Target, a CBS domain protein from Planctomycetia (possibly a single domain of it): MGTASTTPSALRVSSVMQHPVVKLHETDSIQDAVDQLNENHVSALPVVNDDDQLVGILTVTDLLRLVQDAEQSLEDRMTVYENCFWLTELIRDTLGNNEVTTAMSSKPVTAKPDDPLQRVANLMLDHQVHHIPITTEGKQLVGMVSSVDFVRLAATPA

Starting binder, a 122-residue nanobody: DVQLVESGGGSVQAGGSLRLSCAASGRTSSTNAFAWFRQAPGKEREFVVAIILKRGRTSYADSVKGRFTISVDNAKDTVYLQMNSLKPEDTAVYYCAAITLNSITFKLRFYWGLGTQVTVSS

In silico complex, binder last:
Amino acid sequence: MGTASTTPSALRVSSVMQHPVVKLHETDSIQDAVDQLNENHVSALPVVNDDDQLVGILTVTDLLRLVQDAEQSLEDRMTVYENCFWLTELIRDTLGNNEVTTAMSSKPVTAKPDDPLQRVANLMLDHQVHHIPITTEGKQLVGMVSSVDFVRLAATPA
Amino acid sequence: DVQLVESGGGSVQAGGSLRLSCAASGRTSSTNAFAWFRQAPGKEREFVVAIILKRGRTSYADSVKGRFTISVDNAKDTVYLQMNSLKPEDTAVYYCAAITLNSITFKLRFYWGLGTQVTVSS
């Protein structure tokens, strides 16, 4: 009789990932995106097409990056934007009719359900991202891992 | 271009109230939001409150929620900040801001007042 490994080093992405995934459609608006980010209390949402294939990821940072201030450095604006909730509401009300594809990252870093969890951690560190969409063959979206998932794992008794 | 002049600052004892005013002039019709920021000595300018004019949505910093209220009088192009239950840590220069966000170019601009001093003594 075979046995499944229960050691922490054997953890697979599928055992930790968020599933089912709250997602956006590529034809959704920036207004829809802001509403979904707020409603679900998340800072990122994967974006899919009609076939549930991953086409991008939209983050709060992507929304903030849309906004251009030609007369001030980004660093100065980030100090003023420290509480970004008001700015995301302004973006929603002023830029909300634009499609999410205007703002999203169209080549997100991804991983597979069968990947070791450590690979996702390394991808987050190497690419300086906090959310990794999980896909199968044909870019089918099946889950997502965030930095919070690792915090939750670390907080869980062994 | 929007010009902003704050008034109403001063000294008050802890627990007291002040009402700041910010008179806006110039090209005010293109303004998308008004906000108050503050800067205490030795600290960076920090967000206090904003009102997004299209829907009247307000967003308050946690440190002032329930004590401060922003309002706008459109007839006078004037923004108010009612500050109640003031604490010594509220001591700062308070700045009014008008914010424009161009829906075509996505350009964001801040127009700042010169600030008004608020001092809260224990």

Residues are numbered sequentially along each chain, not by an antibody scheme. All structures and binding effects described here were computed, and none was measured.

The site combined a target helix, offering hydrophobic Trp86, Leu87, Leu90, Ile91 and Leu95 beside acidic Glu89 and Asp93, with a short strand from Val67 to Asp69. The nanobody's CDR2 faced the helix, while CDR3 touched both helix and strand. Each candidate carried swaps in the nanobody and was compared with the parent sequence, the best design up to that point.

## Candidate 1

Together, p.Ile52Phe, p.Lys54Arg, p.Ser59Asn and p.Leu108Pro were predicted to impair binding severely. No reliable complex emerged. In the parent sequence, CDR2 residues Ile52, Lys54 and Ser59 lay along the target helix, and Leu108 in CDR3 shared a backbone hydrogen bond with target Gln68. Proline has no amide hydrogen and may have disrupted that pairing, although no swap was tested alone.

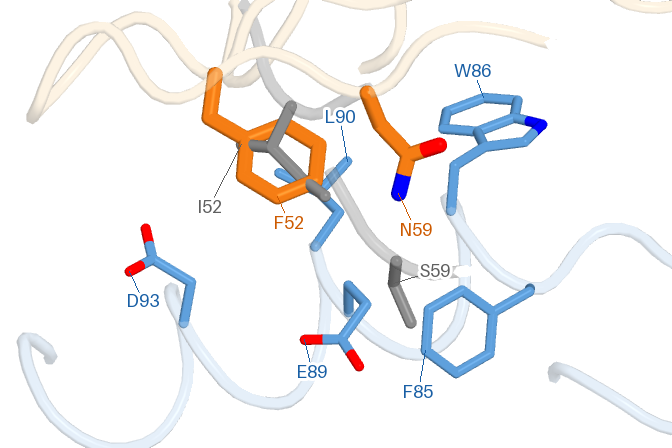
Swaps p.Ile52Phe and p.Ser59Asn near target Trp86, Glu89, Leu90 and Asp93, with old side chains gray, new ones orange and target residues blue. Each close-up shows one of several predicted models, with close polar atoms joined by dashes; the text goes by what most predictions agree on, which may be fewer bonds.

## Candidate 2

With p.Ala50Tyr, p.Lys54His, p.Leu101Ile and p.Leu108Gly, predicted affinity decreased sharply. The binder could not be placed with confidence. Glycine removed the side chain that had covered target Val67 and Leu87, while tyrosine added bulk where Ala50 met target Trp86. A cavity or crowding could each have contributed.

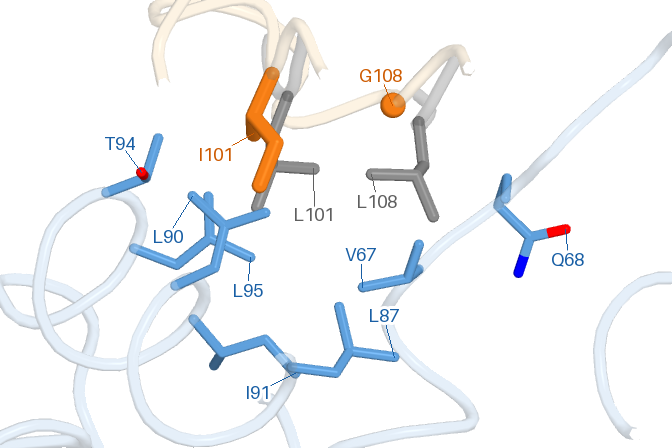
Swaps p.Leu101Ile and p.Leu108Gly, laid onto the parent's pose, near target Val67, Leu87, Leu90 and Leu95.

## Candidate 3

The pair p.Ile52Leu and p.Phe110Ile was predicted to improve binding. Leu52 stayed against target Glu89 and Leu90 but no longer reached Asp93. In CDR3, Phe110 had touched target Trp86, whereas Ile110 touched Leu74; binder Ser59 also left Trp86. A smaller hydrophobic residue at 110 may have fitted more easily, but the contacts did not clearly explain the gain. This candidate became the parent sequence.

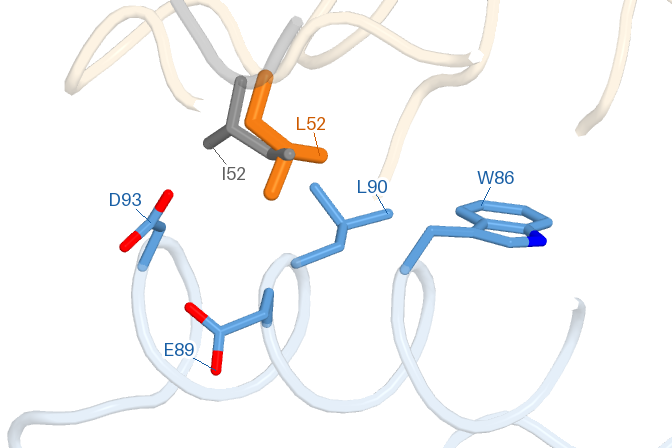
Swap p.Ile52Leu beside target Trp86, Glu89, Leu90 and Asp93.

## Candidate 4

Combining p.Phe106Gln with the reversion p.Ile110Phe was expected to reduce affinity greatly. Gln106 kept contact with target Leu66 and Leu95, lost Asn98 and Thr102, and made a backbone hydrogen bond with Gln68. Phe110 exchanged target Leu74 for Met78 and Trp86. The result was consistent with a preference for isoleucine at 110, though it did not separate the swaps.

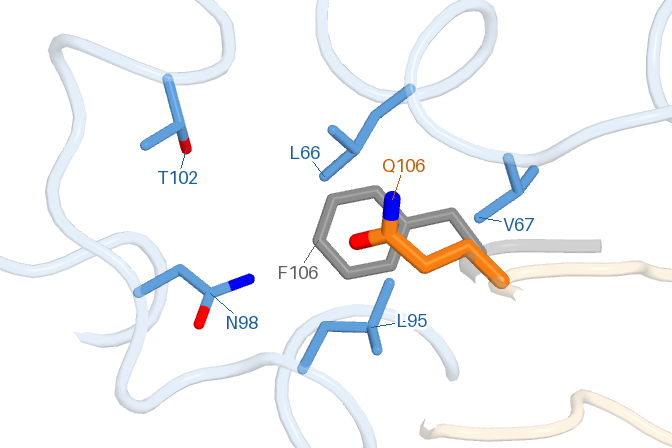
Swap p.Phe106Gln near target Leu66, Leu95, Asn98 and Thr102.

## Candidate 5

The set p.Ser59Asn, p.Ser103Arg, p.Phe106Val and p.Arg109Asn was predicted to be very harmful. Arg103 gained hydrogen bonds to target Asn98, and Val106 reached Asp69 and Ala70, but Asn109 held no lasting contact. The binder shifted, losing the salt bridge from its Arg55 to target Glu89 and the contact of its Leu101 with target Val67. These losses may have outweighed the new bonds.

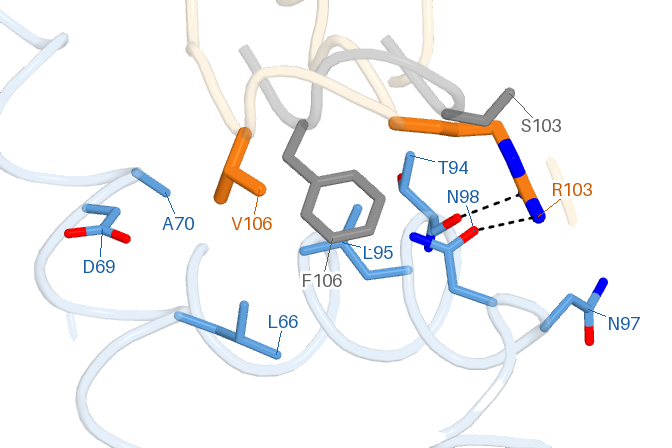
Swaps p.Phe106Val and p.Ser103Arg near target Leu66, Ala70, Leu95 and Asn98.

## Candidate 6

Predicted affinity increased with p.Leu52Arg, p.Thr105Ile and p.Arg109Trp. Arg52 retained contact with target Leu90 and added a salt bridge to Asp93; arginine's long aliphatic stem and charged tip suit such a junction of hydrophobic and acidic surface. Trp109 lay against target Gln68 and Ala70, where arginine had only grazed Ala70, and Ile105 brushed Gln68.

The binder shifted, bringing its CDR1 residues Asn32, Ala33 and Ala35 onto target Thr94, Leu90 and Trp86, respectively, while its Lys54 released Asp93. All three swaps were carried forward.

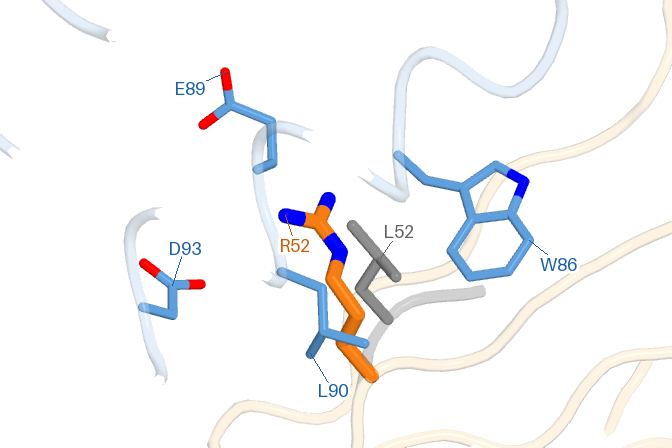
Swap p.Leu52Arg beside target Trp86, Glu89, Leu90 and Asp93.

## Candidate 7

Introducing p.Phe106Leu and p.Trp109Asp was predicted to impair binding heavily. No dependable pose was found. Phe106 had touched target Leu95 and Asn98, and Trp109 had covered Gln68 and Ala70. Aspartate replaced that broad ring with a negative charge near target Asp69, plausibly a greater disturbance than the conservative swap at 106.

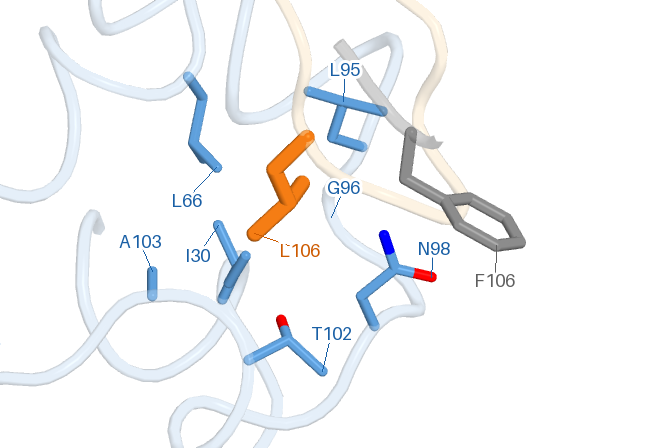
Swap p.Phe106Leu, laid onto the parent's pose, near target Leu66, Leu95 and Asn98.

## Candidate 8

For p.Arg52Tyr, p.Leu108Trp and p.Trp109Gln, the decrease in predicted affinity was large. Tyr52 hydrogen-bonded to the backbone of target Trp86 but could not keep the Asp93 salt bridge. Trp108 lost leucine's backbone pairing with target Leu66 and Gln68, reaching Asp69, Ala70 and Leu74 instead, and Gln109 had no stable partner. The binder moved and its recently gained CDR1 contacts disappeared. Tryptophan may have been too large for leucine's place between strand and helix.

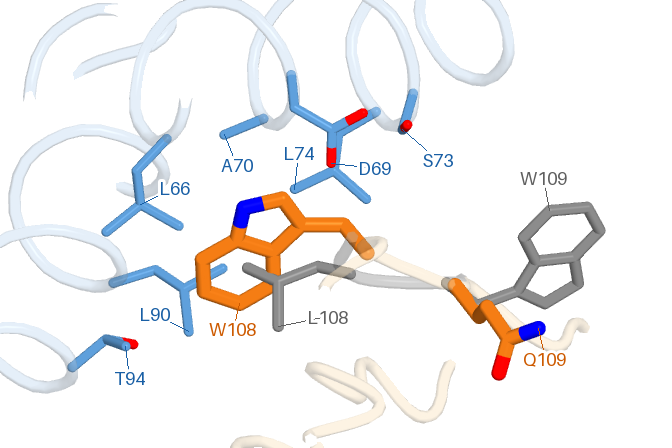
Swaps p.Leu108Trp and p.Trp109Gln, with the old binder laid onto the new pose, near target Asp69, Ala70, Leu74 and Leu90.

## Candidate 9

The swaps p.Leu101Asn, p.Ile105Met and p.Phe106Glu were predicted to be harmless, leaving binding about the same. Asn101 gave up leucine's contacts with target Thr94 and Leu95, and Glu106 only skimmed Leu66, Leu95 and Asn98. The backbone of Met105 gained a hydrogen bond to target Asn98, while binder Lys107 lost one to target Arg65. This stretch of CDR3 apparently tolerated polar residues in this pose, unless gains and losses cancelled. The parent sequence was retained.

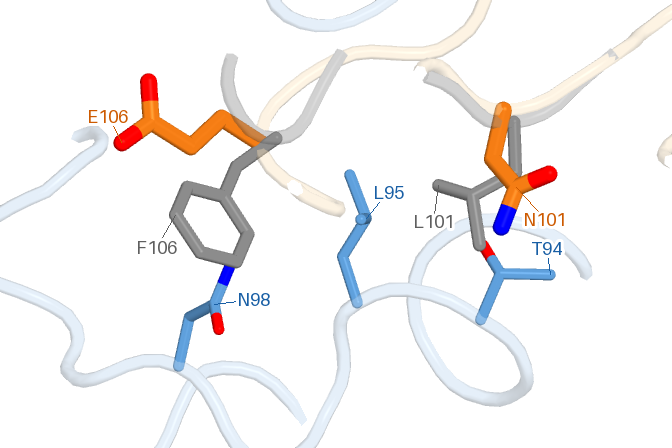
Swaps p.Phe106Glu and p.Leu101Asn near target Thr94, Leu95 and Asn98.

## Candidate 10

The reversion p.Arg52Leu, together with p.Ile110Leu, was expected to reduce affinity. Leu52 touched target Trp86, Glu89 and Leu90 but lacked the Asp93 salt bridge. Binder Arg55 and Arg57 picked up bridges to target Asp93 and Glu89, though Arg55 also approached the like-charged target Arg92. Leu110 preserved isoleucine's contacts with target Val67 and Tyr81 and its backbone pairing with Gln68 and Ala70. Losing Arg52 therefore seemed the likelier cause, although a subtler effect at 110 remained possible.

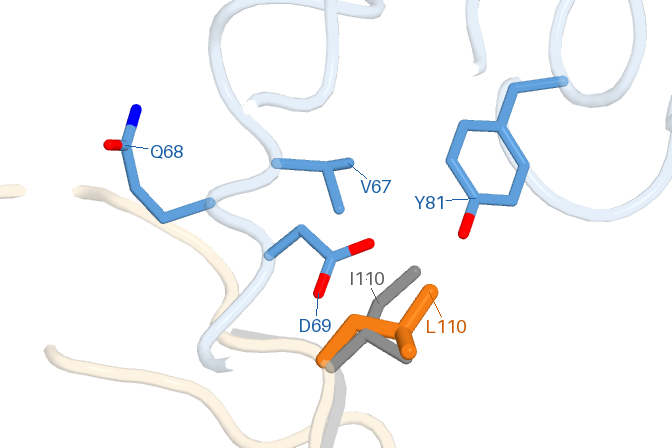
Swap p.Ile110Leu beside target Val67, Gln68, Asp69 and Tyr81.

## Candidate 11

A candidate bearing p.Ile99Ser, p.Trp109Arg and p.Ile110Phe was predicted to impair binding markedly. Its placement was uncertain. Serine removed much of the hydrophobic surface that Ile99, in CDR3, had presented to target Trp86 and Leu90. The other swaps restored starting residues along the target strand, which may have undone earlier gains.

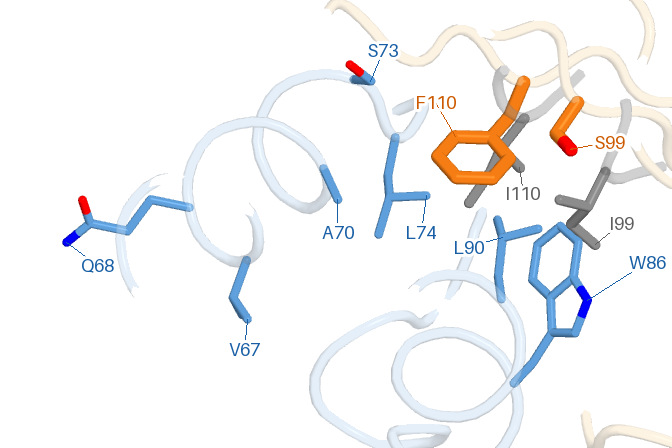
Swaps p.Ile110Phe and p.Ile99Ser near target Val67, Gln68, Trp86 and Leu90.

## Candidate 12

The combination of p.Lys54Gln, p.Ile99Val, p.Phe106Gln and p.Tyr111Trp was expected to enhance affinity. Gln106 stayed against target Leu95 and formed a hydrogen bond to Asn98 that phenylalanine's ring could not make. Val99 preserved the hydrophobic contacts with target Trp86 and Leu90, and Trp111 replaced tyrosine against Ala70. Gln54 lightly touched target Asp93, and binder Arg52 gained contact with Glu89, while binder Lys107 lost its bond to target Arg65.

Glutamine at 106 had also appeared in candidate 4, so its value may have depended on the pose or the accompanying swaps. All four swaps entered the parent sequence.

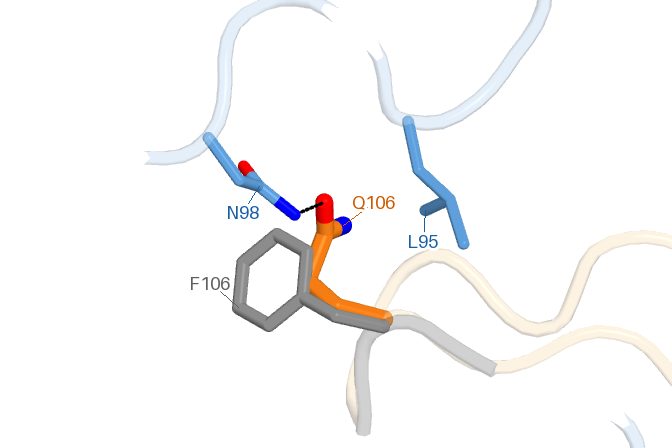
Swap p.Phe106Gln beside target Leu95 and Asn98.

## Candidate 13

Predicted affinity decreased steeply with p.Ser59Thr, p.Val99Asp, p.Leu101Lys and p.Ile110Leu. No convincing complex formed. Val99 had faced target Trp86 and Leu90, and Leu101 had faced Leu95, so charges now replaced hydrophobic contacts. Burying a charge without a partner is costly and may explain the loss.

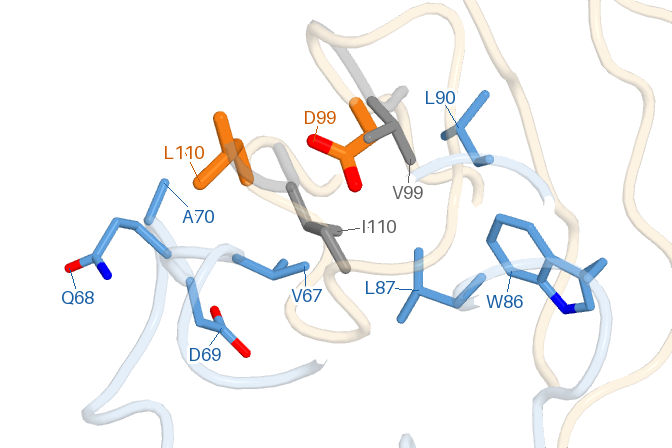
Swaps p.Ile110Leu and p.Val99Asp, laid onto the parent's pose, near target Val67, Trp86, Leu87 and Leu90.

## Candidate 14

The pair p.Val99Thr and p.Leu108Asp was predicted to be highly harmful. The binding geometry was unresolved. Threonine resembles valine in shape but would bring a hydroxyl to target Trp86 and Leu90. Aspartate would put a charge among target Val67, Leu90 and Ile91, where Leu108 had nestled. Both probably suited this nonpolar surface poorly.

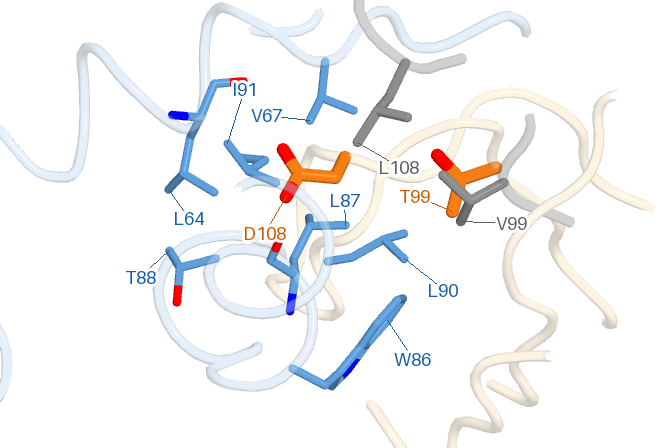
Swaps p.Leu108Asp and p.Val99Thr, laid onto the parent's pose, near target Val67, Trp86, Leu90 and Ile91.

## Candidate 15

Making p.Asn32Asp, p.Arg52Ser and p.Trp111Gly was expected to reduce affinity substantially. No trustworthy pose resulted. Serine could not reproduce Arg52's salt bridge to target Asp93, and glycine removed the ring that had rested on Ala70. Asp32, replacing a residue that touched target Thr94, may also have been repelled by neighboring Asp93.

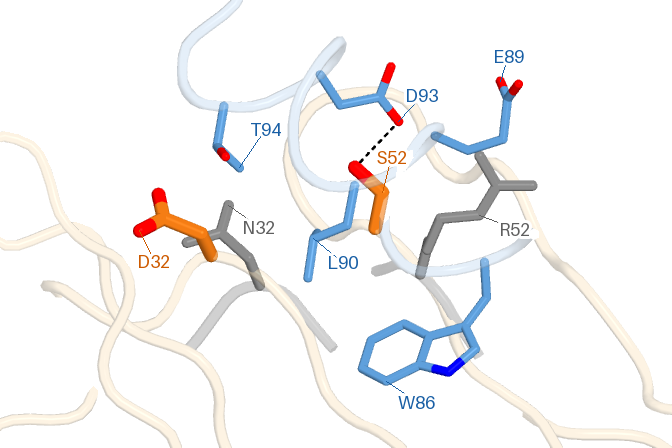
Swaps p.Arg52Ser and p.Asn32Asp near target Glu89, Leu90, Asp93 and Thr94.

## Candidate 16

Jointly, p.Asn32Asp, p.Ala50Asn, p.Lys107Leu and p.Leu108Lys were predicted to impair binding strongly. The binder found no well-defined position. Lys107 had lain against target Leu66 and Gln68, with Leu108 contacting Val67, Leu90 and Ile91. Exchanging their identities may have driven a charge into that hydrophobic patch, while Asn50 may have crowded target Trp86.

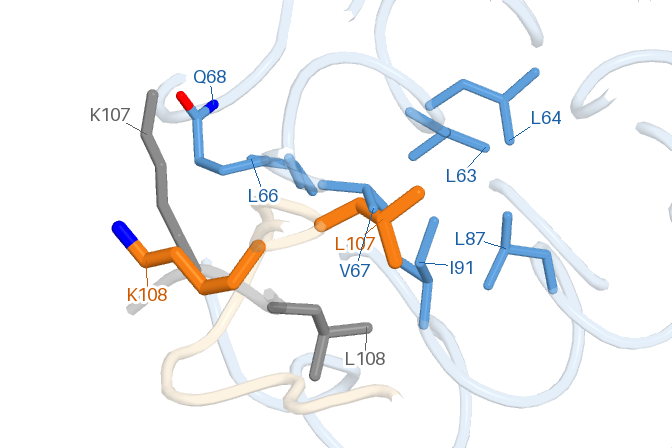
Swaps p.Lys107Leu and p.Leu108Lys, laid onto the parent's pose, near target Leu66, Val67, Gln68 and Ile91.

## Candidate 17

With p.Asn32Pro, p.Arg52Lys, p.Lys107Arg and p.Leu108Trp, predicted affinity again decreased greatly. The complex could not be modelled reliably. The swaps at 52 and 107 conserved charge, but proline could have distorted CDR1 beside target Thr94. Tryptophan at 108 may have disrupted the strand pairing, as it appeared to in candidate 8.

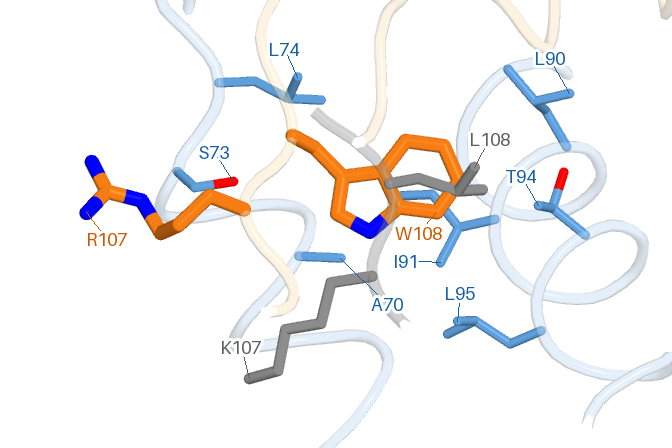
Swaps p.Leu108Trp and p.Lys107Arg near target Ala70, Leu74, Leu90 and Ile91.

## Final design and target preferences

Candidate 12 was the best overall, with this sequence: DVQLVESGGGSVQAGGSLRLSCAASGRTSSTNAFAWFRQAPGKEREFVVAIRLQRGRTSYADSVKGRFTISVDNAKDTVYLQMNSLKPEDTAVYYCAAVTLNSIIQKLWIWWGLGTQVTVSS

It carried p.Ile52Arg, p.Lys54Gln, p.Ile99Val, p.Thr105Ile, p.Phe106Gln, p.Arg109Trp, p.Phe110Ile and p.Tyr111Trp. Its interface was modelled with confidence, and its predicted affinity was far above that of the starting binder. The framework also contributed: binder Phe37 and Phe47 touched target Trp86, and binder Arg45 formed a salt bridge with target Glu71.

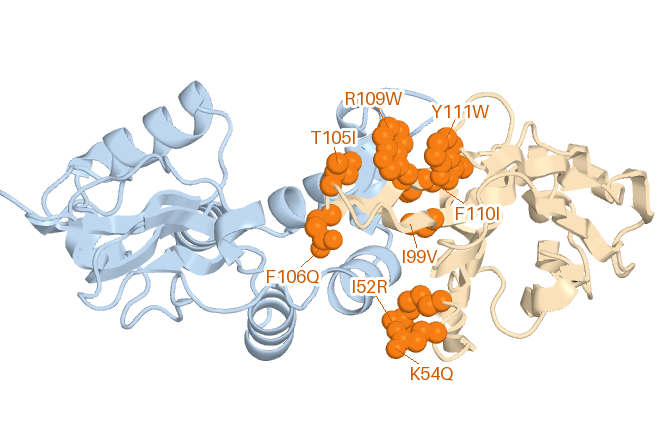
The final complex, with the target pale blue, the binder pale orange and side chains that differ from the start as orange spheres.

Because swaps were always made in groups, preferences at single positions remained inferences. The predictions favored a CDR3 that paired with the target backbone at Leu66, Gln68 and Ala70, with Leu108 against target Val67, Leu90 and Ile91, and Ile110 against Val67, Tyr81 and Leu87. Every candidate that replaced Leu108 had much lower predicted affinity. Aromatic residues at binder positions 109 and 111 suited the surface around target Ala70.

On the helix, the predictions favored valine or isoleucine at binder position 99 against target Trp86 and Leu90, a small residue at binder position 50, and arginine at 52 to span target Leu90 and Asp93. Binder position 106 could be polar, with glutamine reaching target Asn98. They disfavored polar or charged residues at 99, charge, extra bulk, glycine or proline at 108, and phenylalanine at 110.